Shaping a nanobody against a helix-turn-helix regulator

The starting design is a 123-residue nanobody that sits against helices and adjoining loops of its target, a helix-turn-helix transcriptional regulator from Gammaproteobacteria.

Target sequence: FTGRQAWLGRIRQLFSTQLDAAHGLESLTEQMNCSARTLRRHLKELGCSYHELVDELRFERAKQMLCEDQLPIYRIAELLGFSETASFSHAFVRWSGVAP

Starting design: QVQLVETGGGLVQAGGSLRLSCVASGGTSRIRNMGWFRQAPGKERDFVAGIMRTTGITYYQDSVKGRFTISRDNAKNTVYLQMNSLKPEDTAVYYCKAAVSVDEDSDDYYDVWGRGTLVTVSS

Predicted starting complex, target first:
Amino acid sequence: FTGRQAWLGRIRQLFSTQLDAAHGLESLTEQMNCSARTLRRHLKELGCSYHELVDELRFERAKQMLCEDQLPIYRIAELLGFSETASFSHAFVRWSGVAP
Amino acid sequence: QVQLVETGGGLVQAGGSLRLSCVASGGTSRIRNMGWFRQAPGKERDFVAGIMRTTGITYYQDSVKGRFTISRDNAKNTVYLQMNSLKPEDTAVYYCKAAVSVDEDSDDYYDVWGRGTLVTVSS
Repeated sequence: FTGRQAWLGRIRQLFSTQLDAAHGLESLTEQMNCSARTLRRHLKELGCSYHELVDELRFERAKQMLCEDQLPIYRIAELLGFSETASFSHAFVRWSGVAP
Repeated sequence: QVQLVETGGGLVQAGGSLRLSCVASGGTSRIRNMGWFRQAPGKERDFVAGIMRTTGITYYQDSVKGRFTISRDNAKNTVYLQMNSLKPEDTAVYYCKAAVSVDEDSDDYYDVWGRGTLVTVSS
């Protein structure tokens, strides 16, 4: 549970406060105040790529907007930085396997 | 090849409970999420619940929220669906589905389905 769960909790909090947190690995290391070596170690312990983790976290944010905030799809797409609602819908299916 | 096998279906009275299991094998490192769908007679297959591989984030169809719980056991490559407070409307064949990436770093996914397990809820 220790360092892995604490690290995951910190990154989930970061994504919950920044709607456009798709910055890339280098930006994430700066925001997490850790080395790239440390970040790659955590990803290895989780058994995932950076992109996999980001996709799951973007899904969590989108789900919150859909279910808890009850925002319309076009607004969620806008807030998450999609130029078109269809692009958001395709991404949502890619992340979750279901349509929004 | 990822393969999925569902177990745990059966006949139960309204208000009862069942626990479905889905065991994944073959290439499980490429599974991005797993979930349950159901198909009632004469209807299209509908989403029930899903779970993310890494974070364990769960998501549910509104009609089952509060009654159904999806969970996983990573050591057994198994996903469960605990179904409580069952209603006749829950009668369906329940299918396990995995979204599997084409390559470990690919954005391209394909679906793998189990054979299904029948759940019958009598009044």

All structures and outcomes here are a model's predictions, unverified by experiment. Numbering is sequential along each chain, not an antibody scheme.

The binder's CDR2 loop supplies most contacts. Its R53 pairs with target E52, its T54 and T55 hydrogen-bond to target E56, and its M52, I57 and Y59 rest against target F59. Each step makes substitutions in the current lead, the best binder so far.

Problem: True or false: with R30N, the binder no longer binds as well as the starting design.

Solution: False; it is predicted to bind better and becomes the current lead. Neither residue at this CDR1 position keeps contact with the target, so the benefit may be indirect: binder T54 gains a hydrogen bond to target E52.

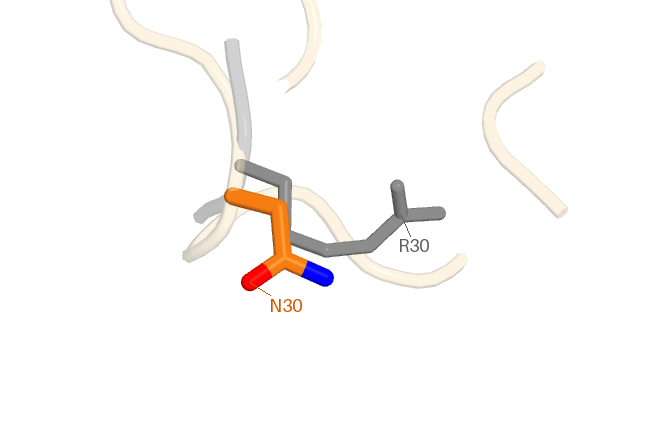
R30N, with the old side chain gray and the new one orange; target residues, blue in close-ups, are too distant to appear. These views use one predicted model apiece and draw its polar contacts as dashes; the discussion ignores those that don't recur across predictions.

Problem: Predict the effect of R53G, G56V and S106N on complex formation.

Solution: It is predicted to be strongly disfavoured, and no reliable pose emerges. Glycine cannot replace binder R53's salt bridge to target E52, a plausible cause. Binder G56 only grazes the target and S106 makes no lasting contact, but their substitutions may contribute.

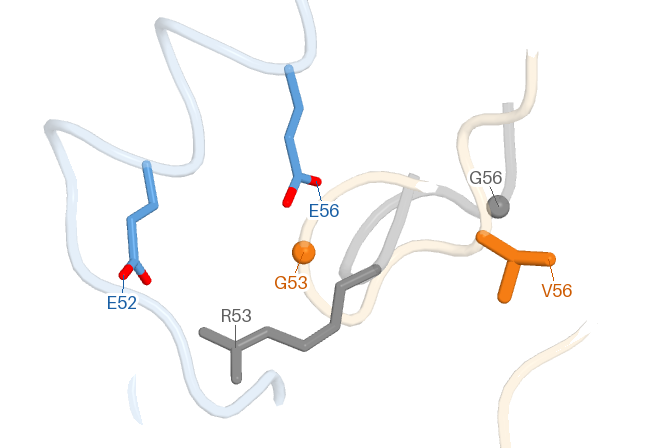
R53G and G56V beside target E52 and E56.

Problem: Would R32N, N33G and R53H disrupt binding?

Solution: Yes, predicted binding suffers severely, with no convincing placement. In the current lead, both arginines pair with target E52, while N33 in CDR1 bonds to the backbone of target W95. Losing the positive charges probably hurts, though no substitution is isolated.

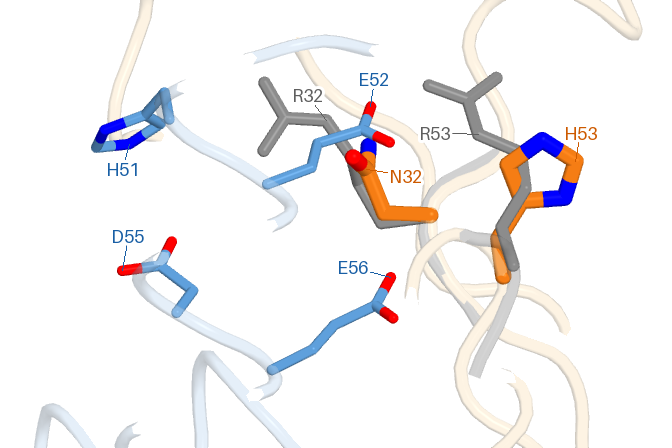
R32N and R53H laid onto the earlier pose, near target E52, D55 and E56.

Problem: True or false: with R32E, N33H and S106R, the binder falls short of the current lead.

Solution: True; it is predicted to bind far less well, and its position is uncertain. R32E puts an acid where arginine pairs with target E52, so repulsion may contribute, as may disturbing binder N33's hydrogen bond.

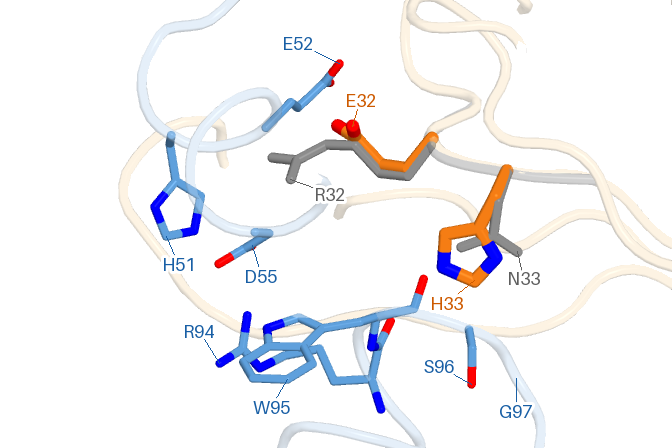
R32E and N33H laid onto the earlier pose, near target E52 and W95.

Problem: Predict how R53K, T55D and E104M affect complex formation.

Solution: The model strongly disfavours it and settles on no pose. Binder T55 hydrogen-bonds to target E56, which aspartate would likely repel. Lysine keeps binder R53's charge but changes its geometry, while binder E104 only brushes target S49. Their effects cannot be separated.

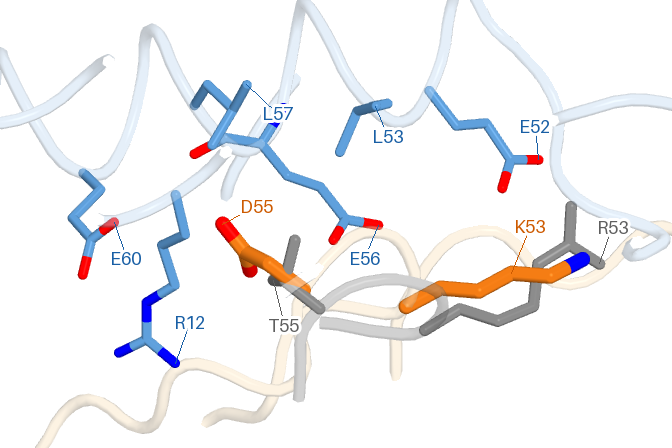
T55D and R53K laid onto the earlier pose, near target E52, E56 and E60.

Problem: Would D107F disrupt binding?

Solution: Yes, modelled binding is far worse, without a dependable pose. In CDR3, D107 forms a salt bridge with target R94 while lying near the like-charged target D55. A bulky, uncharged ring may be ill suited to these charged surroundings.

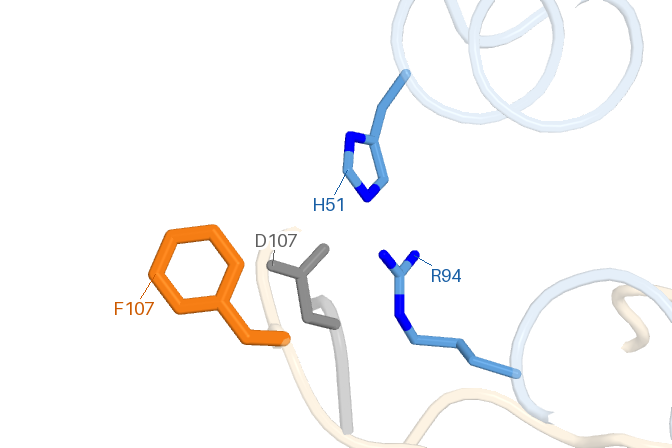
D107F laid onto the earlier pose, near target H51 and R94.

Problem: True or false: with N33F, M52Y and D107G, the binder no longer matches the current lead.

Solution: True; predicted binding drops sharply, and no clear arrangement emerges. The binder side chains that bond to target W95 and R94 are gone, and tyrosine may crowd methionine's place against target E56, F59 and S96.

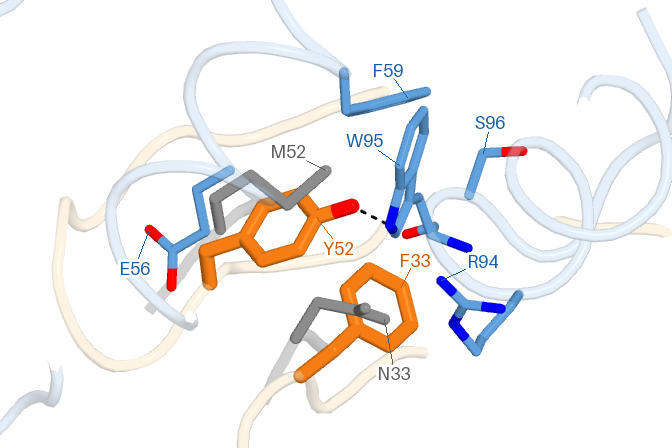
M52Y and N33F beside target E56, F59, W95 and S96.

Problem: Predict the effect of T54V, D107R and Y109Q on complex formation.

Solution: It is predicted to be strongly favoured, and all three join R30N in the current lead. Valine gives up threonine's side-chain hydrogen bonds but keeps the backbone bond to target E56, and its packing extends from target C48 to L46, E52 and E56. Arginine forms a salt bridge with target D55, at the price of lying near the positive target R94. Glutamine trades tyrosine's packing against that R94 for a bond to its backbone. Binder Y59 also reaches target V98. Better nonpolar fit and new polar pairings may both help, but the credit cannot be divided.

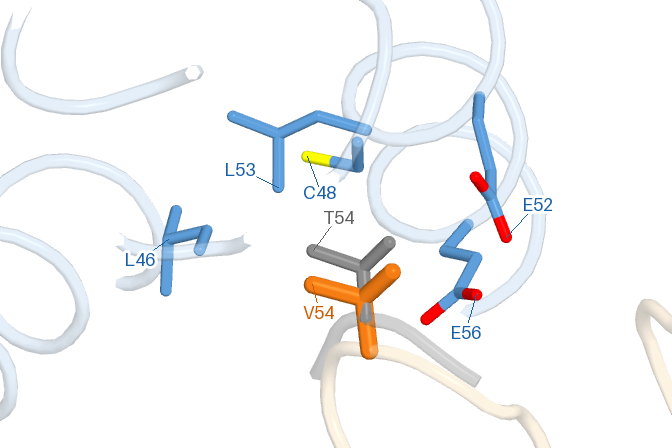
T54V among target L46, C48, E52 and E56.

Problem: Would R32P, A99I and E104Y disrupt binding?

Solution: No, predicted binding looks about the same, so the current lead stays. Proline loses the salt bridge to target E52, and binder Q109 loses its hydrogen bond. In CDR3, isoleucine skims the target while tyrosine bonds to the backbone of target G47 and C48, so gains may offset losses.

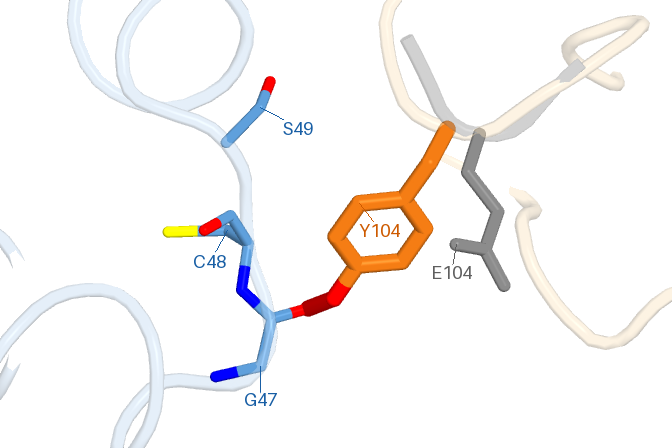
E104Y beside target G47, C48 and S49.

Problem: True or false: with M52F, the binder no longer binds as well as the current lead.

Solution: True; it is expected to bind less well. Phenylalanine keeps methionine's neighbours and adds target W95, so the contacts alone do not explain the decline. A flexible chain may fit here better than a rigid ring.

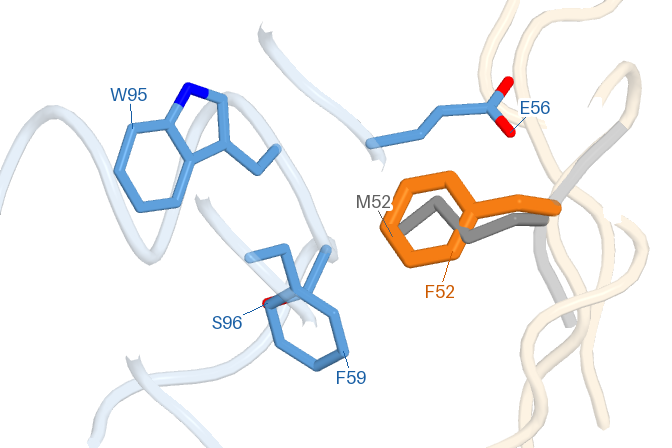
M52F among target E56, F59, W95 and S96.

Problem: Predict what R32P alone does to complex formation.

Solution: It is predicted to be disfavoured. The salt bridge to target E52 disappears, as do the contacts of binder Y59 with target V98 and binder Q109 with target R94. This suggests that A99I and E104Y compensate for proline in the earlier combination.

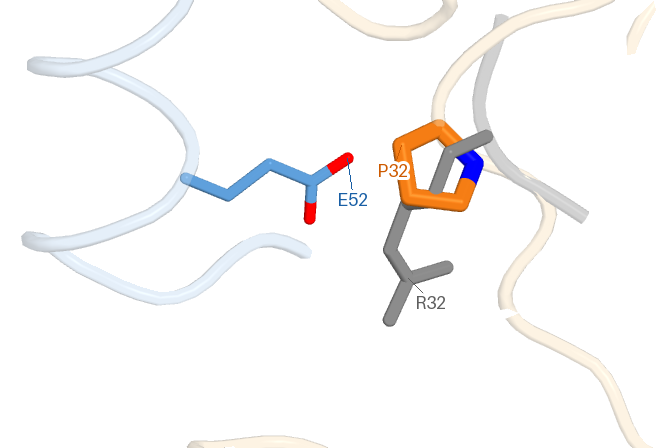
R32P beside target E52.

Problem: Would R32Y disrupt binding?

Solution: Yes, computed binding is far worse. Tyrosine still lies against target E52 and also reaches target W95, but forms no salt bridge. Packing apparently cannot stand in for positive charge here.

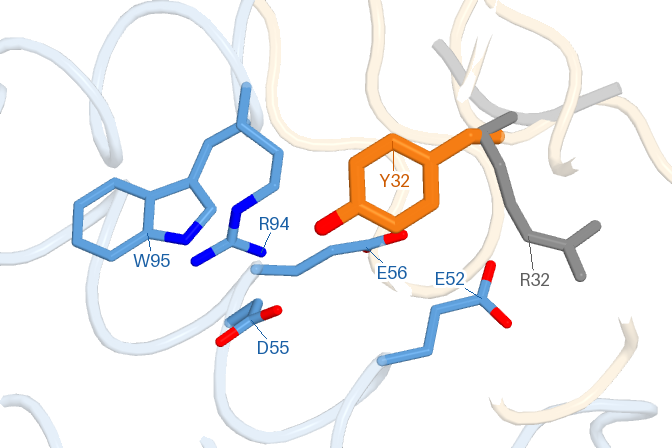
R32Y near target E52, D55 and W95.

Problem: True or false: with M52F, A99I and E104Y, the binder falls short of the current lead.

Solution: False; it is predicted to bind about as well, and the current lead stays. Isoleucine meets target S96, while tyrosine and binder D105 engage the loop around target S49. These additions may balance the cost of M52F.

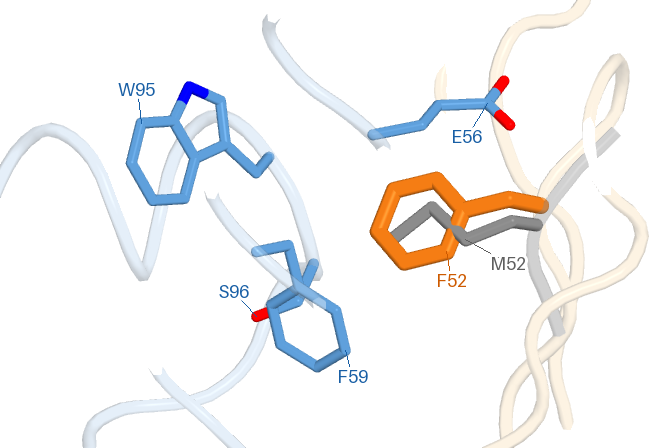
M52F in this combination, with target E56, F59, W95 and S96.

Problem: Predict the effect of E104Y alone on complex formation.

Solution: It is predicted to make little difference and is not kept. Where glutamate only grazes target S49, tyrosine rests on target C48 and S49 and bonds to the C48 backbone. Extra contact does not guarantee improvement.

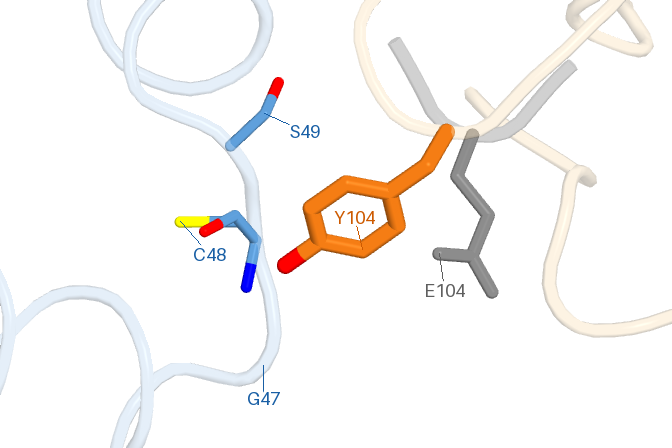
E104Y alone, beside target G47, C48 and S49.

Problem: Would T58E, Y59L and Q109W disrupt binding?

Solution: Yes, predicted binding weakens. Leucine and tryptophan find packing partners, but the hydrogen bonds to the backbone of target S96 and R94 vanish. Those losses may outweigh a new bond from binder E58's backbone to target K63.

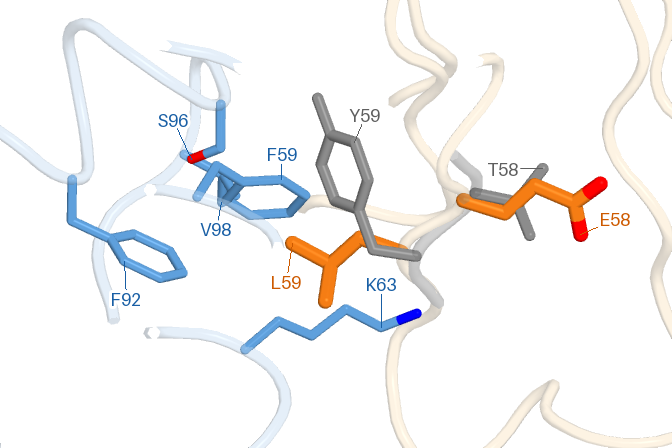
Y59L and T58E near target F59, K63, F92 and S96.

Problem: True or false: with R53S, G56H and E104Y, the binder no longer matches the current lead.

Solution: True; it binds less well in the model. Serine keeps the backbone bond to target E56 but loses arginine's links to target E52 and G47, the likeliest cost. Histidine hardly meets the target, and tyrosine's loop contacts apparently cannot compensate.

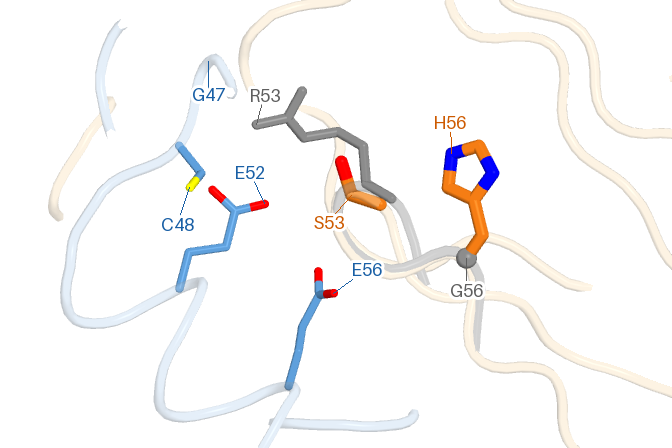
R53S and G56H near target G47, E52 and E56.

Problem: Predict how G56F affects complex formation.

Solution: It is predicted to leave it essentially unaffected and is not kept. Like glycine, phenylalanine only skims target E56, which may explain the tolerance. Binder N33 gains a bond to the backbone of target S96 without evident benefit.

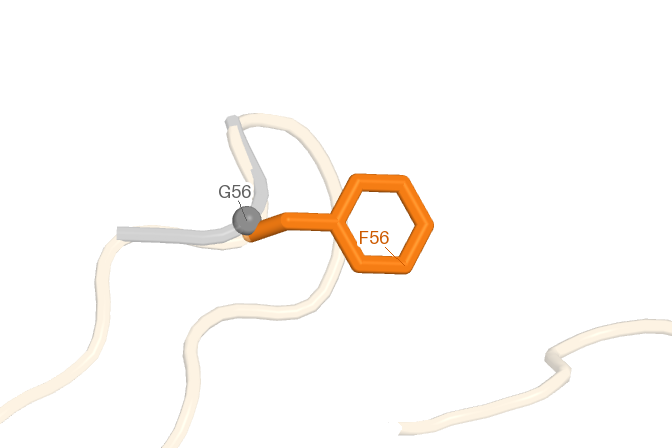
G56F, with no target residue near enough to draw.

Problem: Would V54I, I57L and A99V disrupt binding?

Solution: Yes, binding is expected to weaken, despite new hydrogen bonds elsewhere. Binder I54 lacks valine's contact with target L46, and binder T55 stops packing against target E56. Leucine keeps isoleucine's partners and binder V99 makes no lasting contact, so a poorer CDR2 fit is plausible.

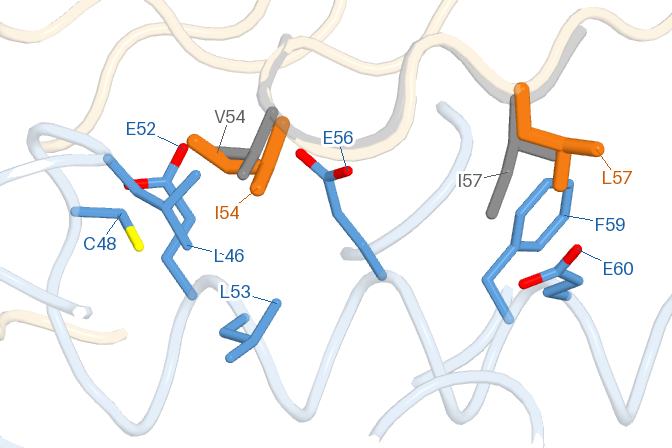
V54I and I57L near target L46, E56, F59 and E60.

Problem: True or false: with V54G, Y59F and R107K, the binder no longer binds as well as the current lead.

Solution: True; predicted binding is far weaker. Glycine removes valine's packing, phenylalanine lacks the hydroxyl for bonding to target S96, and lysine, though positive, misses the salt bridge to target D55. Any of these could matter.

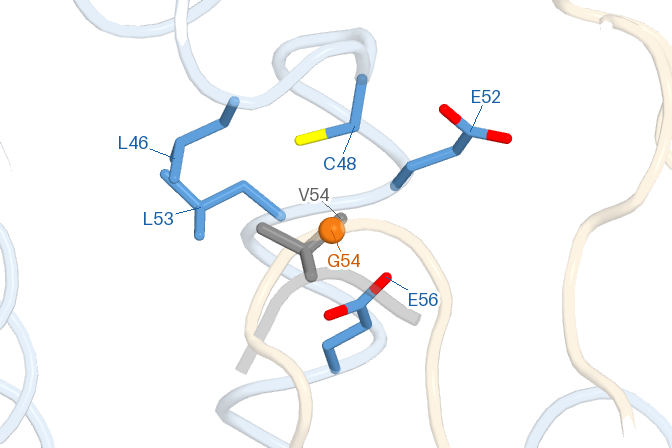
V54G among target L46, C48, E52 and E56.

The best design overall carries R30N, T54V, D107R and Y109Q. It is predicted to bind far better than the starting design, with moderate confidence in the modelled interface.

Final design: QVQLVETGGGLVQAGGSLRLSCVASGGTSNIRNMGWFRQAPGKERDFVAGIMRVTGITYYQDSVKGRFTISRDNAKNTVYLQMNSLKPEDTAVYYCKAAVSVDEDSRDQYDVWGRGTLVTVSS

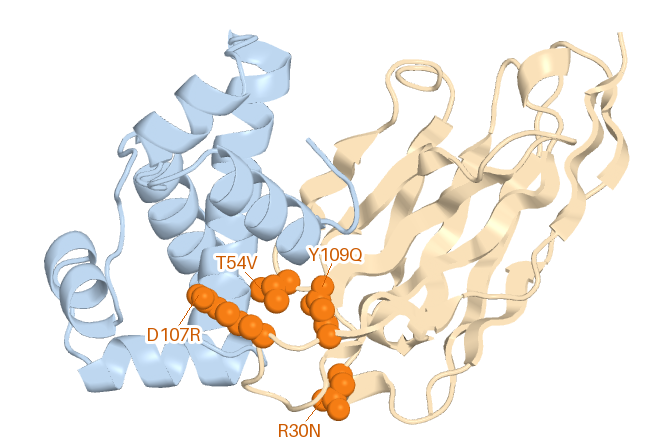
The final complex, target pale blue and binder pale orange, with the substituted side chains as orange spheres.

The predictions favour a binder that meets the target's acidic helix with positive charge and hydrogen bonds: binder R32 and R53 for target E52, binder R107 for target D55, and binder T55 for target E56. Beside these, they favour closely fitting nonpolar side chains, with binder V54 against target L46 and C48, and binder M52 and I57 against target F59. Binder N33, Y59 and Q109 supply polar groups for the target backbone from R94 to S96. Many of these preferences are inferred from combined substitutions.

The predictions argue against removing the arginines, placing acids next to the target's glutamates, or putting phenylalanine at binder position 52 or 107. Rings at binder positions 56 and 104 are tolerated, but bring no predicted gain on their own.